The binder covers a surface of very short patch repair endonuclease where aromatic side chains, exposed loop backbone and charged helices lie close together. The structures and binding outcomes described here are all computed predictions, and none has been measured in an experiment.

Target: MGRHSKEVRSYNMSRIRSTNTKPEEKVRKYLFAQGFRYRKNVRKLPGCPDIVLAKYRTVIFVNGCFWHMHEGCSKFVLPQTNIEYWENKLLKNRERDAENKNKLEATGWNVVTVWECELKKDKEEETLKKLCGEILKNRL

Starting minibinder: MSDIEEFAELAFELVDNYTDESVERFAEVYKMGMKEASKEDRELAEALLEVLQNGRENGLSAEEVKKKLEKVRKKIQ

Predicted complex (target, then binder):
């Protein structure tokens, strides 16, 4: 049990009633607490991964379910206003995500995606535990 | 229509089913979709987001929020 979980919950509740802590920061704080070292938002790498763990040759993207078209997710709802505009925009993002992943893998990076819906309170512990396992499996 | 005009129309659509989740969706759109936008467009999109967020915090009706959104939309050229 994290010593700081109560302090973090209290901080969130006191500042933002309708806004949650950014999903990528939740992942970063968890990994730091587990002893991992990483770099944030490395612009040199394709797609500017949210977290880069060089020791494990692993990059992590923490993706919003709407912008990255997490299909089958209740959080992904295509806007009804100007459907062609939004569908085209989101499909281009999906293609860009795939291209960035391919470029990263081609240079030896293990690419892990964590979806925002998987970081909800009822799922976050399982998700973060699985993430740590995935990182540790990828030796450098 | 320009990207900022489409984003403004999305804000109006989201108020038709006005929830914390719909505001979070617009916040994602602002953060990710306005990265390469002009300073003027980013400020307008941020203003739209602030209207949506403040409406939730203060318990405003959809109609009251739409009036505030319209004031921002009028600034879009």
């Amino acid at each position: 049990m994290g010593r700081h979980s109560k302090e973090v919950r209290s901080y969130n509740m006191s500042r933002i009633r309708s806004t949650n802590t950014k999903p990528e920061e939740k992942v970063r704080k968890y990994l730091f607490a587990q002893g991992f070292r990483y770099r944030k938002n490395v612009r040199k790498l394709p797609g500017c991964p949210d977290i880069v763990l060089a020791k494990y040759r692993t990059v992590i993207f923490v993706n919003g379910c709407f912008w990255h078209m997490h299909e089958g997710c209740s959080k992904f709802v295509l806007p009804q206003t100007n459907i062609e505009y939004w569908e085209n925009k989101l499909l281009k993002n999906r293609e860009r995500d795939a291209e960035n992943k391919n470029k990263l893998e081609a240079t030896g990076w293990n690419v892990v995606t964590v979806w925002e819906c998987e970081l909800k309170k009822d799922k976050e512990e399982e998700t973060l535990k699985k993430l740590c396992g995935e990182i540790l499996k990828n030796r450098l | 229509m320009s990207d900022i005009e489409e984003f403004a129309e999305l804000a109006f659509e989201l108020v038709d089913n006005y929830t914390d989740e719909s505001v979070e969706r617009f916040a994602e759109v602002y953060k990710m979709g306005m990265k390469e936008a002009s300073k003027e467009d980013r400020e307008l999109a941020e203003a739209l987001l602030e209207v949506l967020q403040n409406g939730r915090e203060n318990g405003l009706s959809a109609e009251e929020v739409k009036k505030k959104l319209e004031k921002v939309r009028k600034k879009i050229q």

At the start, the binder's first helix lies along the target's Pro79 to Lys89, and its second helix meets the target's Phe66 and Trp67.

## Mutant 1: position 18

How does Y18E affect the bound state? It is predicted to be stabilised. The binder's loop residue Tyr18 has no steady target contact, whereas glutamate rests against the target's Tyr11. The pose also shifts: binder Arg25 gains a hydrogen bond to the backbone of target Val77 and contact with Pro79, while binder Glu13 leaves target Thr81. This rearrangement may matter more than the local contact. The edit is carried forward.

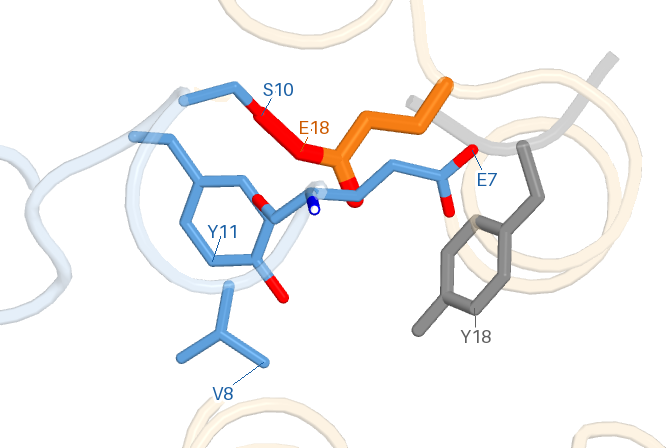
Y18E near target Val8, Ser10 and Tyr11, with the old side chain gray, the new one orange and target residues blue. These views use one predicted model apiece and draw its polar contacts as dashes; a bond that most other predictions lack is treated as absent in the text.

## Mutant 2: positions 30 and 33

If we introduce Y30F+G33P, should the binder improve? No, expect a steep decline. In helix 2, Tyr30 lies against target Ile16 and Gly33 grazes target Trp67, but the mutant has no reliable pose. Proline may disrupt the helix, though the lost tyrosine hydroxyl could also matter. Both edits are dropped.

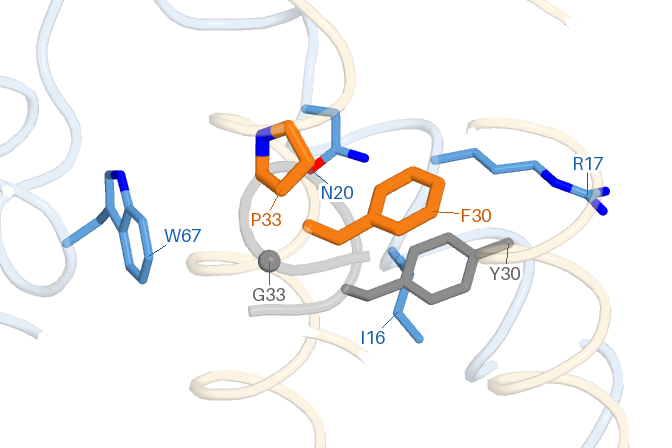
Y30F+G33P with target Ile16, Arg17, Asn20 and Trp67.

## Mutant 3: positions 25 and 31

After R25K+K31I, how well does the binder bind? It is predicted to bind far less well, with no dependable placement. In helix 2, Arg25 touches target Phe66, Leu78 and Pro79 and bonds to the Val77 backbone, while Lys31 makes only glancing contacts. Lysine keeps the charge but lacks arginine's flat guanidinium group, a plausible cause that this pair cannot isolate. Neither edit is kept.

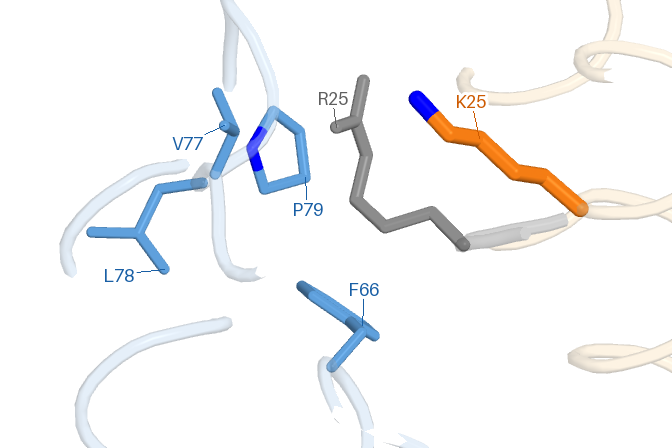
R25K laid onto the earlier pose, with target Phe66, Val77, Leu78 and Pro79.

## Mutant 4: positions 6 and 56

What does E6G+R56H do to the bound state? The model predicts stabilisation. In helix 1, Glu6 hydrogen-bonds to target Asn82 and touches Tyr85 and Trp86, which glycine only brushes. In helix 3, histidine meets target Arg9 where arginine met Val8 and Tyr11. Binder Met1 now reaches target Asn82, and binder Lys31 pairs with target Glu24. Removing a positive charge near Arg9 may help, but the credit is shared. This becomes the best design so far.

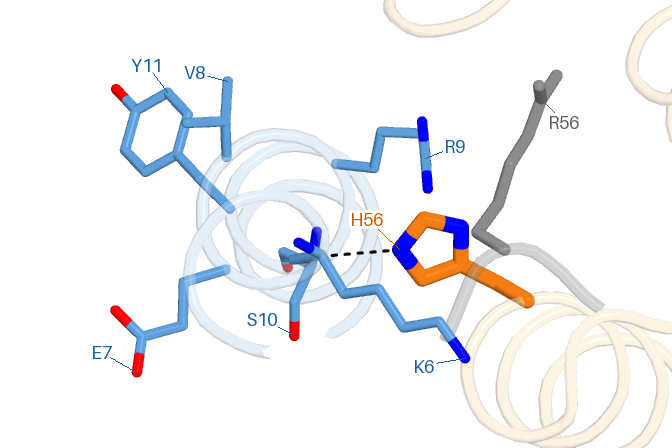
R56H beside target Lys6 to Tyr11.

## Mutant 5: positions 13 and 24

Should we expect E13K+E24R to improve the binder? No, the prediction is much worse, and the pose becomes uncertain. Glu13 in helix 1 sits against target Pro79 and accepts a hydrogen bond from the Gln80 backbone, which lysine cannot do. The binder's Glu24 in helix 2 skims target Lys120, which arginine might repel. Both edits are discarded.

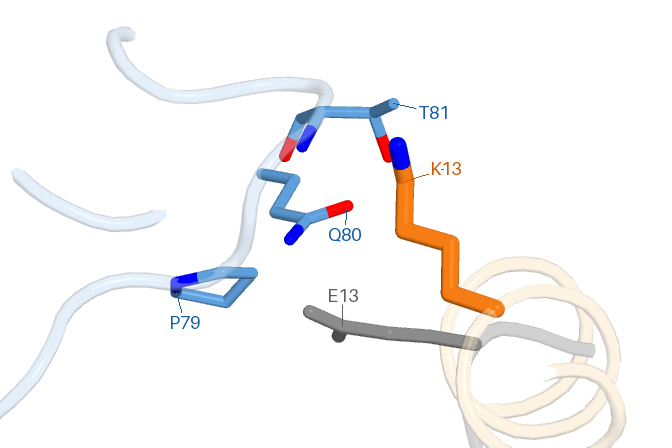
E13K laid onto the earlier pose, with target Pro79, Gln80 and Thr81.

## Mutant 6: positions 14 and 25

How well does the binder bind after L14I+R25G? Probably far less well, as the model finds no convincing pose. Leu14 in helix 1 hardly reaches target Met13. Glycine removes the whole side chain that Arg25 lays against target Phe66 and the Val77 to Pro79 loop, making it the likelier cause. Neither edit stays.

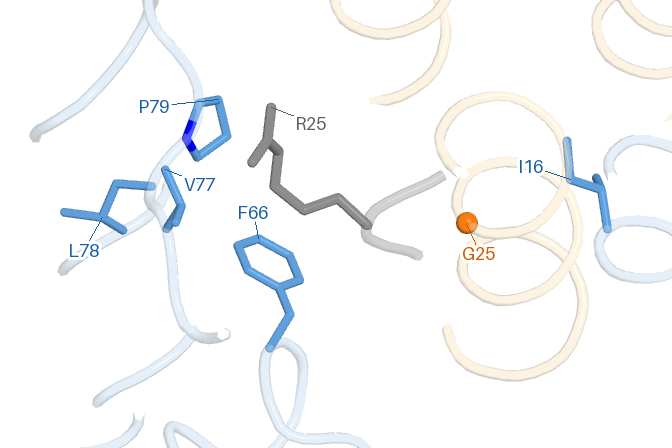
R25G laid onto the earlier pose, with target Ile16, Phe66 and Val77 to Pro79.

## Mutant 7: position 50

What is the impact of E50Q on the bound state? It is predicted to be essentially unaltered. Glu50 in helix 3 forms a salt bridge with target Arg17, which neutral glutamine only grazes. Contacts elsewhere are both gained and lost, and the bridge appears dispensable. The best design so far keeps Glu50.

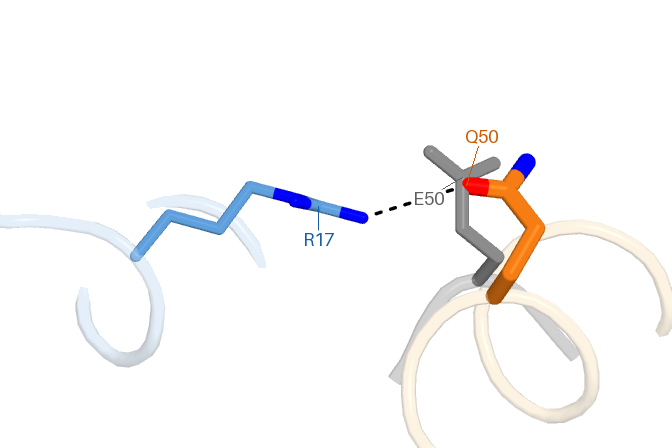
E50Q beside target Arg17.

## Mutant 8: positions 18 and 25

Would E18S+R25V improve the binder? No, expect a decline. Neither glutamate nor serine at binder position 18 has a steady contact here. Valine at 25 still touches target Phe66 but loses arginine's hold on Val77, Leu78 and Pro79. The pose shifts, and binder Glu28 loses its bond to the Phe66 backbone. A short hydrophobic side chain seems to do only part of arginine's job, although serine may contribute. Both edits are dropped.

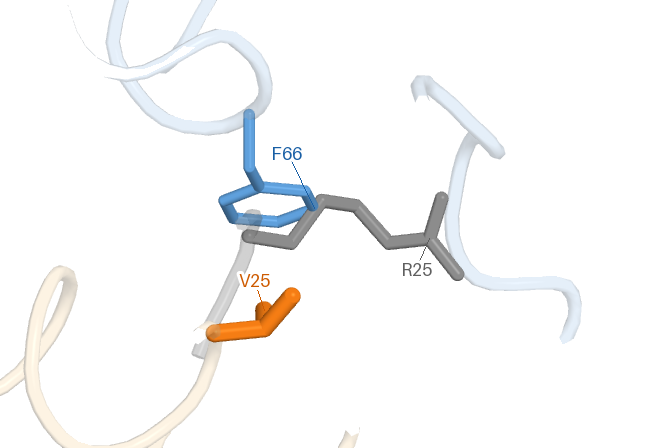
R25V with target Phe66, the old binder laid onto the new pose.

## Mutant 9: position 17

After N17P, how well does the binder bind? Much less well, by prediction, with no trustworthy pose. The binder's loop residue Asn17 scarcely meets target Gln80, so lost contact explains little. Proline may instead distort the turn between helices 1 and 2. Asn17 stays.

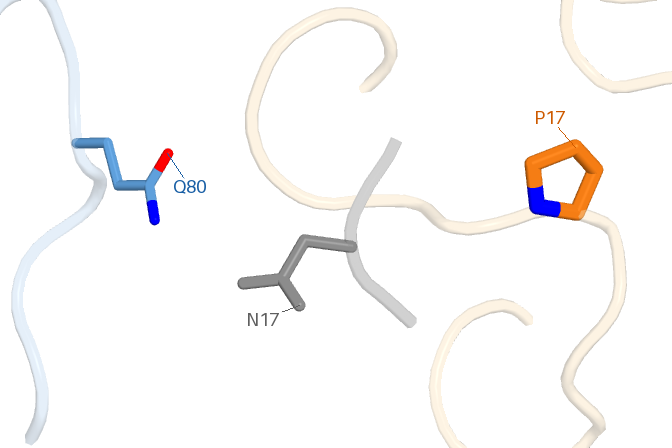
N17P laid onto the earlier pose, with target Gln80.

## Mutant 10: position 49

How would you characterise the effect of L49Y? The modelled bound state is about as stable as before. Leu49 in helix 3 rests on target Ile16 and Arg17, while tyrosine rests on Met13 and Ile16. This patch seems to accept either hydrophobic shape. The edit is not carried forward.

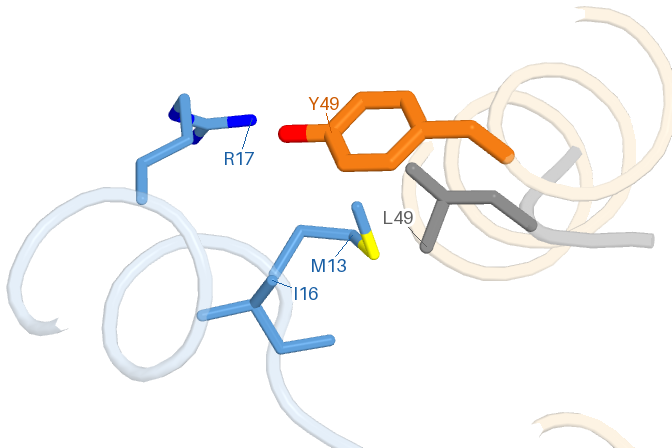
L49Y with target Met13, Ile16 and Arg17.

## Mutant 11: position 21

If we introduce E21L, should we expect improvement? No, expect a large decline and no reliable pose. Glu21 in helix 2 forms a salt bridge with target Lys75 and lies against Val77. Leucine could supply the nonpolar contact but not the charge, suggesting that the acid matters. Glu21 is retained.

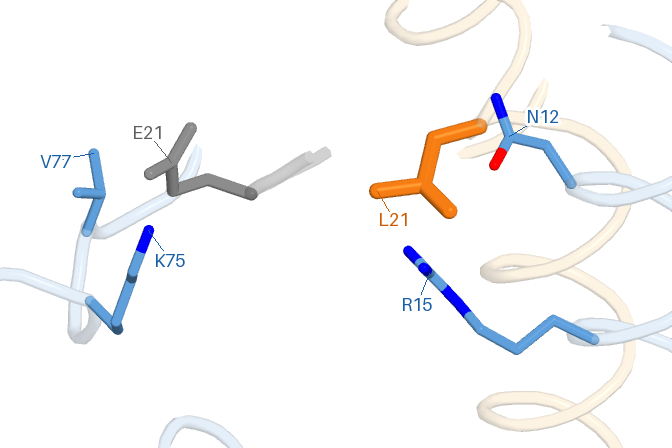
E21L laid onto the earlier pose, with target Asn12, Arg15, Lys75 and Val77.

## Mutant 12: position 25

How well does the binder bind with R25A? It is predicted to bind far less well, and cannot be placed with confidence. Alanine suits a helix but can neither span target Phe66, Leu78 and Pro79 nor bond to the Val77 backbone. This single edit shows that the prediction depends on Arg25 itself, which stays.

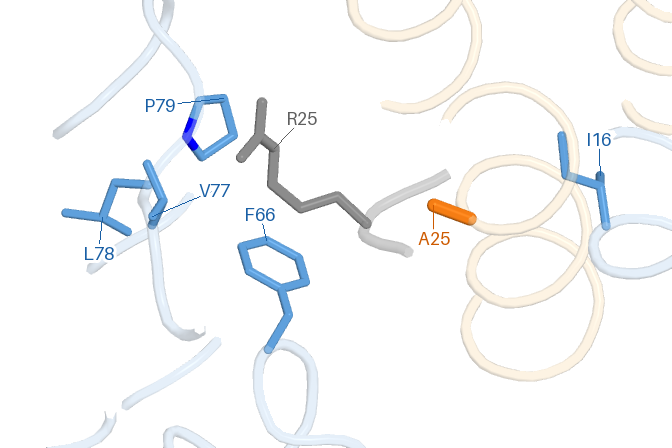
R25A laid onto the earlier pose, with target Ile16, Phe66 and Val77 to Pro79.

## Mutant 13: positions 3 and 9

How does D3E+E9A affect the bound state? It is predicted to be stabilised. In helix 1, Asp3 hydrogen-bonds to target Tyr85 and forms a salt bridge with Lys89. The longer glutamate gives up the hydrogen bond, keeps the bridge and also lies against Lys89. Binder position 9 only brushes the target either way, though alanine may steady the helix. Either edit could be responsible, and both join the best design so far.

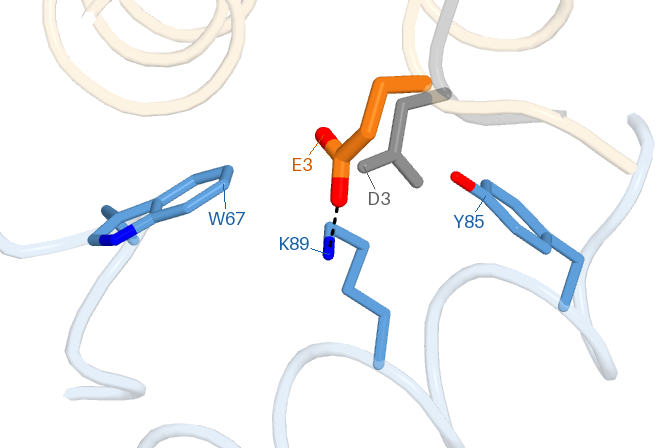
D3E with target Trp67, Tyr85 and Lys89.

## Mutant 14: positions 3 and 46

Should E3N+E46L improve the binder? No, expect a sharp decline, with the pose left uncertain. Asparagine cannot keep Glu3's salt bridge to target Lys89, and leucine removes a helix 3 acid that grazes target Arg17. The lost bridge is a plausible but unproven cause. Neither edit is kept.

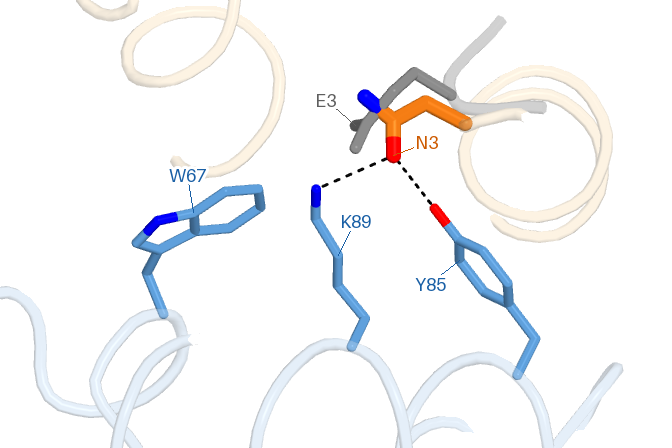
E3N with target Trp67, Tyr85 and Lys89.

## Mutant 15: positions 18 and 20

After E18Y+D20E, how well does the binder bind? Probably much less well. Binder Glu18 now touches target Arg9, whereas tyrosine finds no steady partner, nor does either acid at position 20 in helix 2. The pose shifts, and binder Arg25 loses target Val77 and Pro79. This largely reverses the changes seen with Y18E, pointing to position 18. Both edits are dropped.

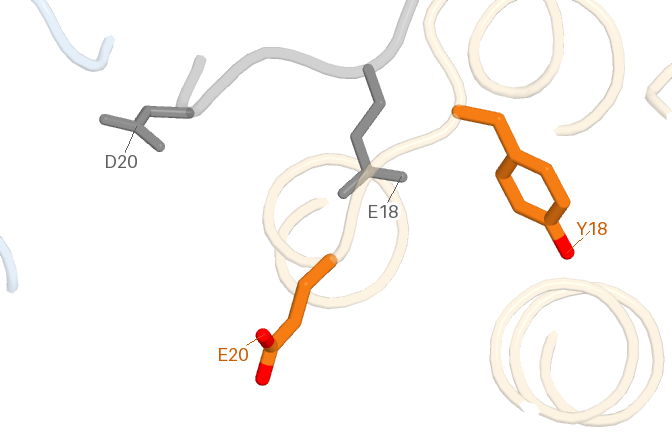
E18Y+D20E, the old binder laid onto the new pose, with no target residue close enough to draw.

## Mutant 16: positions 21 and 31

What does E21D+K31S do to the bound state? The model predicts destabilisation. The shorter aspartate still touches target Val77 but loses the salt bridge to Lys75, and serine loses Lys31's bridge to target Glu24. With both bridges gone, their shares cannot be separated. Neither edit stays.

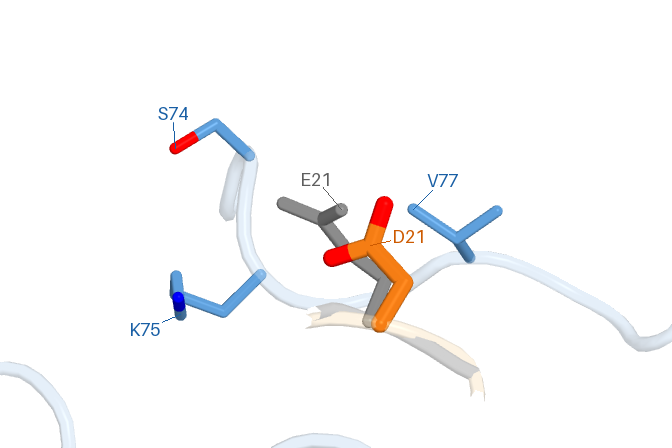
E21D with target Ser74, Lys75 and Val77.

## Mutant 17: positions 13 and 49

Would E13Q+L49D improve the binder? No, expect a large decline and no convincing pose. Glutamine removes the charge that Glu13 presents to the target's Gln80 backbone. Aspartate replaces Leu49, which covers target Ile16 and Arg17, putting a charge beside a hydrophobic side chain. Either could be costly, and both are discarded.

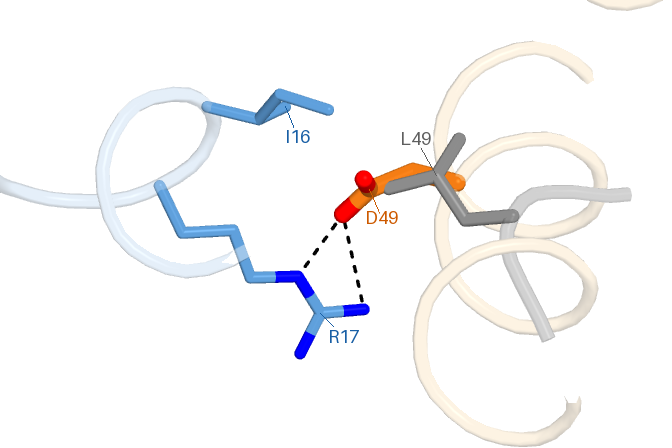
L49D with target Ile16 and Arg17.

## Mutant 18: position 13

How well does the binder bind after E13K alone? It is predicted to bind far less well, with no dependable pose. Glu13 fits against target Pro79 and Gln80 and accepts a backbone hydrogen bond, whereas lysine offers only a donor of opposite charge. This edit could therefore account for the E13K+E24R result by itself. Glu13 stays.

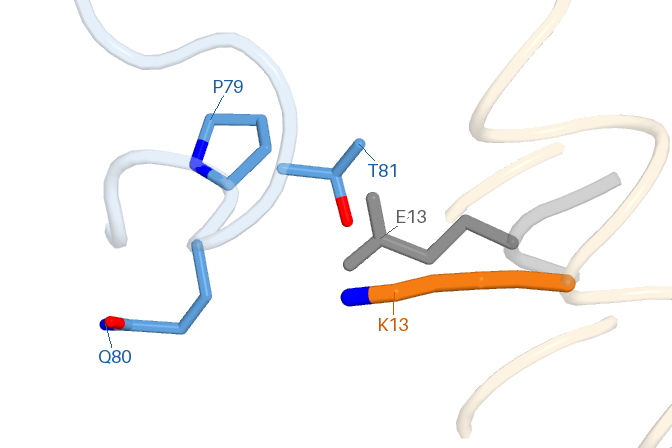
E13K laid onto the earlier pose, with target Pro79, Gln80 and Thr81.

## What the target wants

The best design overall is mutant 13, carrying D3E+E6G+E9A+Y18E+R56H. It is predicted to bind far better than the start, with a confidently modelled interface.

Final sequence: MSEIEGFAALAFELVDNETDESVERFAEVYKMGMKEASKEDRELAEALLEVLQNGHENGLSAEEVKKKLEKVRKKIQ

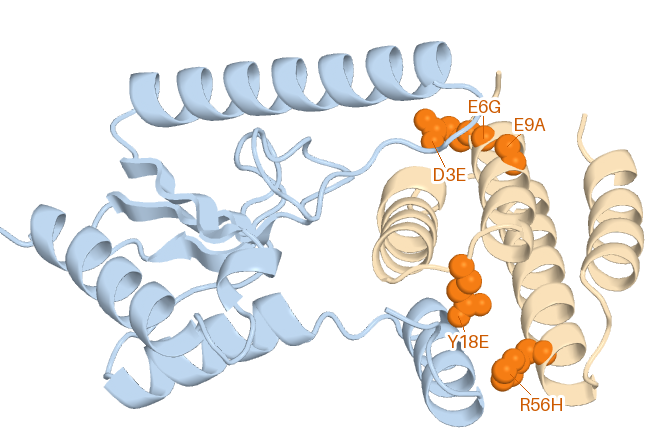
The final complex, with the target pale blue, the binder pale orange and side chains that differ from the start as orange spheres.

The predictions favor a binder that grips the target's Lys75 to Gln80 loop. Arg25 supplies a long side chain and a backbone hydrogen bond, Glu13 an acceptor for the Gln80 backbone, and Glu21 an acid long enough to reach Lys75. Glutamate at binder position 18 appears to support this pose, and an acid at position 3 pairs with target Lys89.

Binder Leu10, Val29 and Met32 provide hydrophobic cover for target Trp86, Phe66 and Trp67, and binder Glu28 bonds to the backbone of target Cys65 to Trp67, although no mutant tests these four. Binder position 49 accepts leucine or tyrosine against target Ile16, and the charge at 50 seems optional.

The predictions argue against shrinking Arg25, placing lysine at 13 or leucine at 21, restoring tyrosine at 18, and introducing proline at 17 or, less certainly, within helix 2.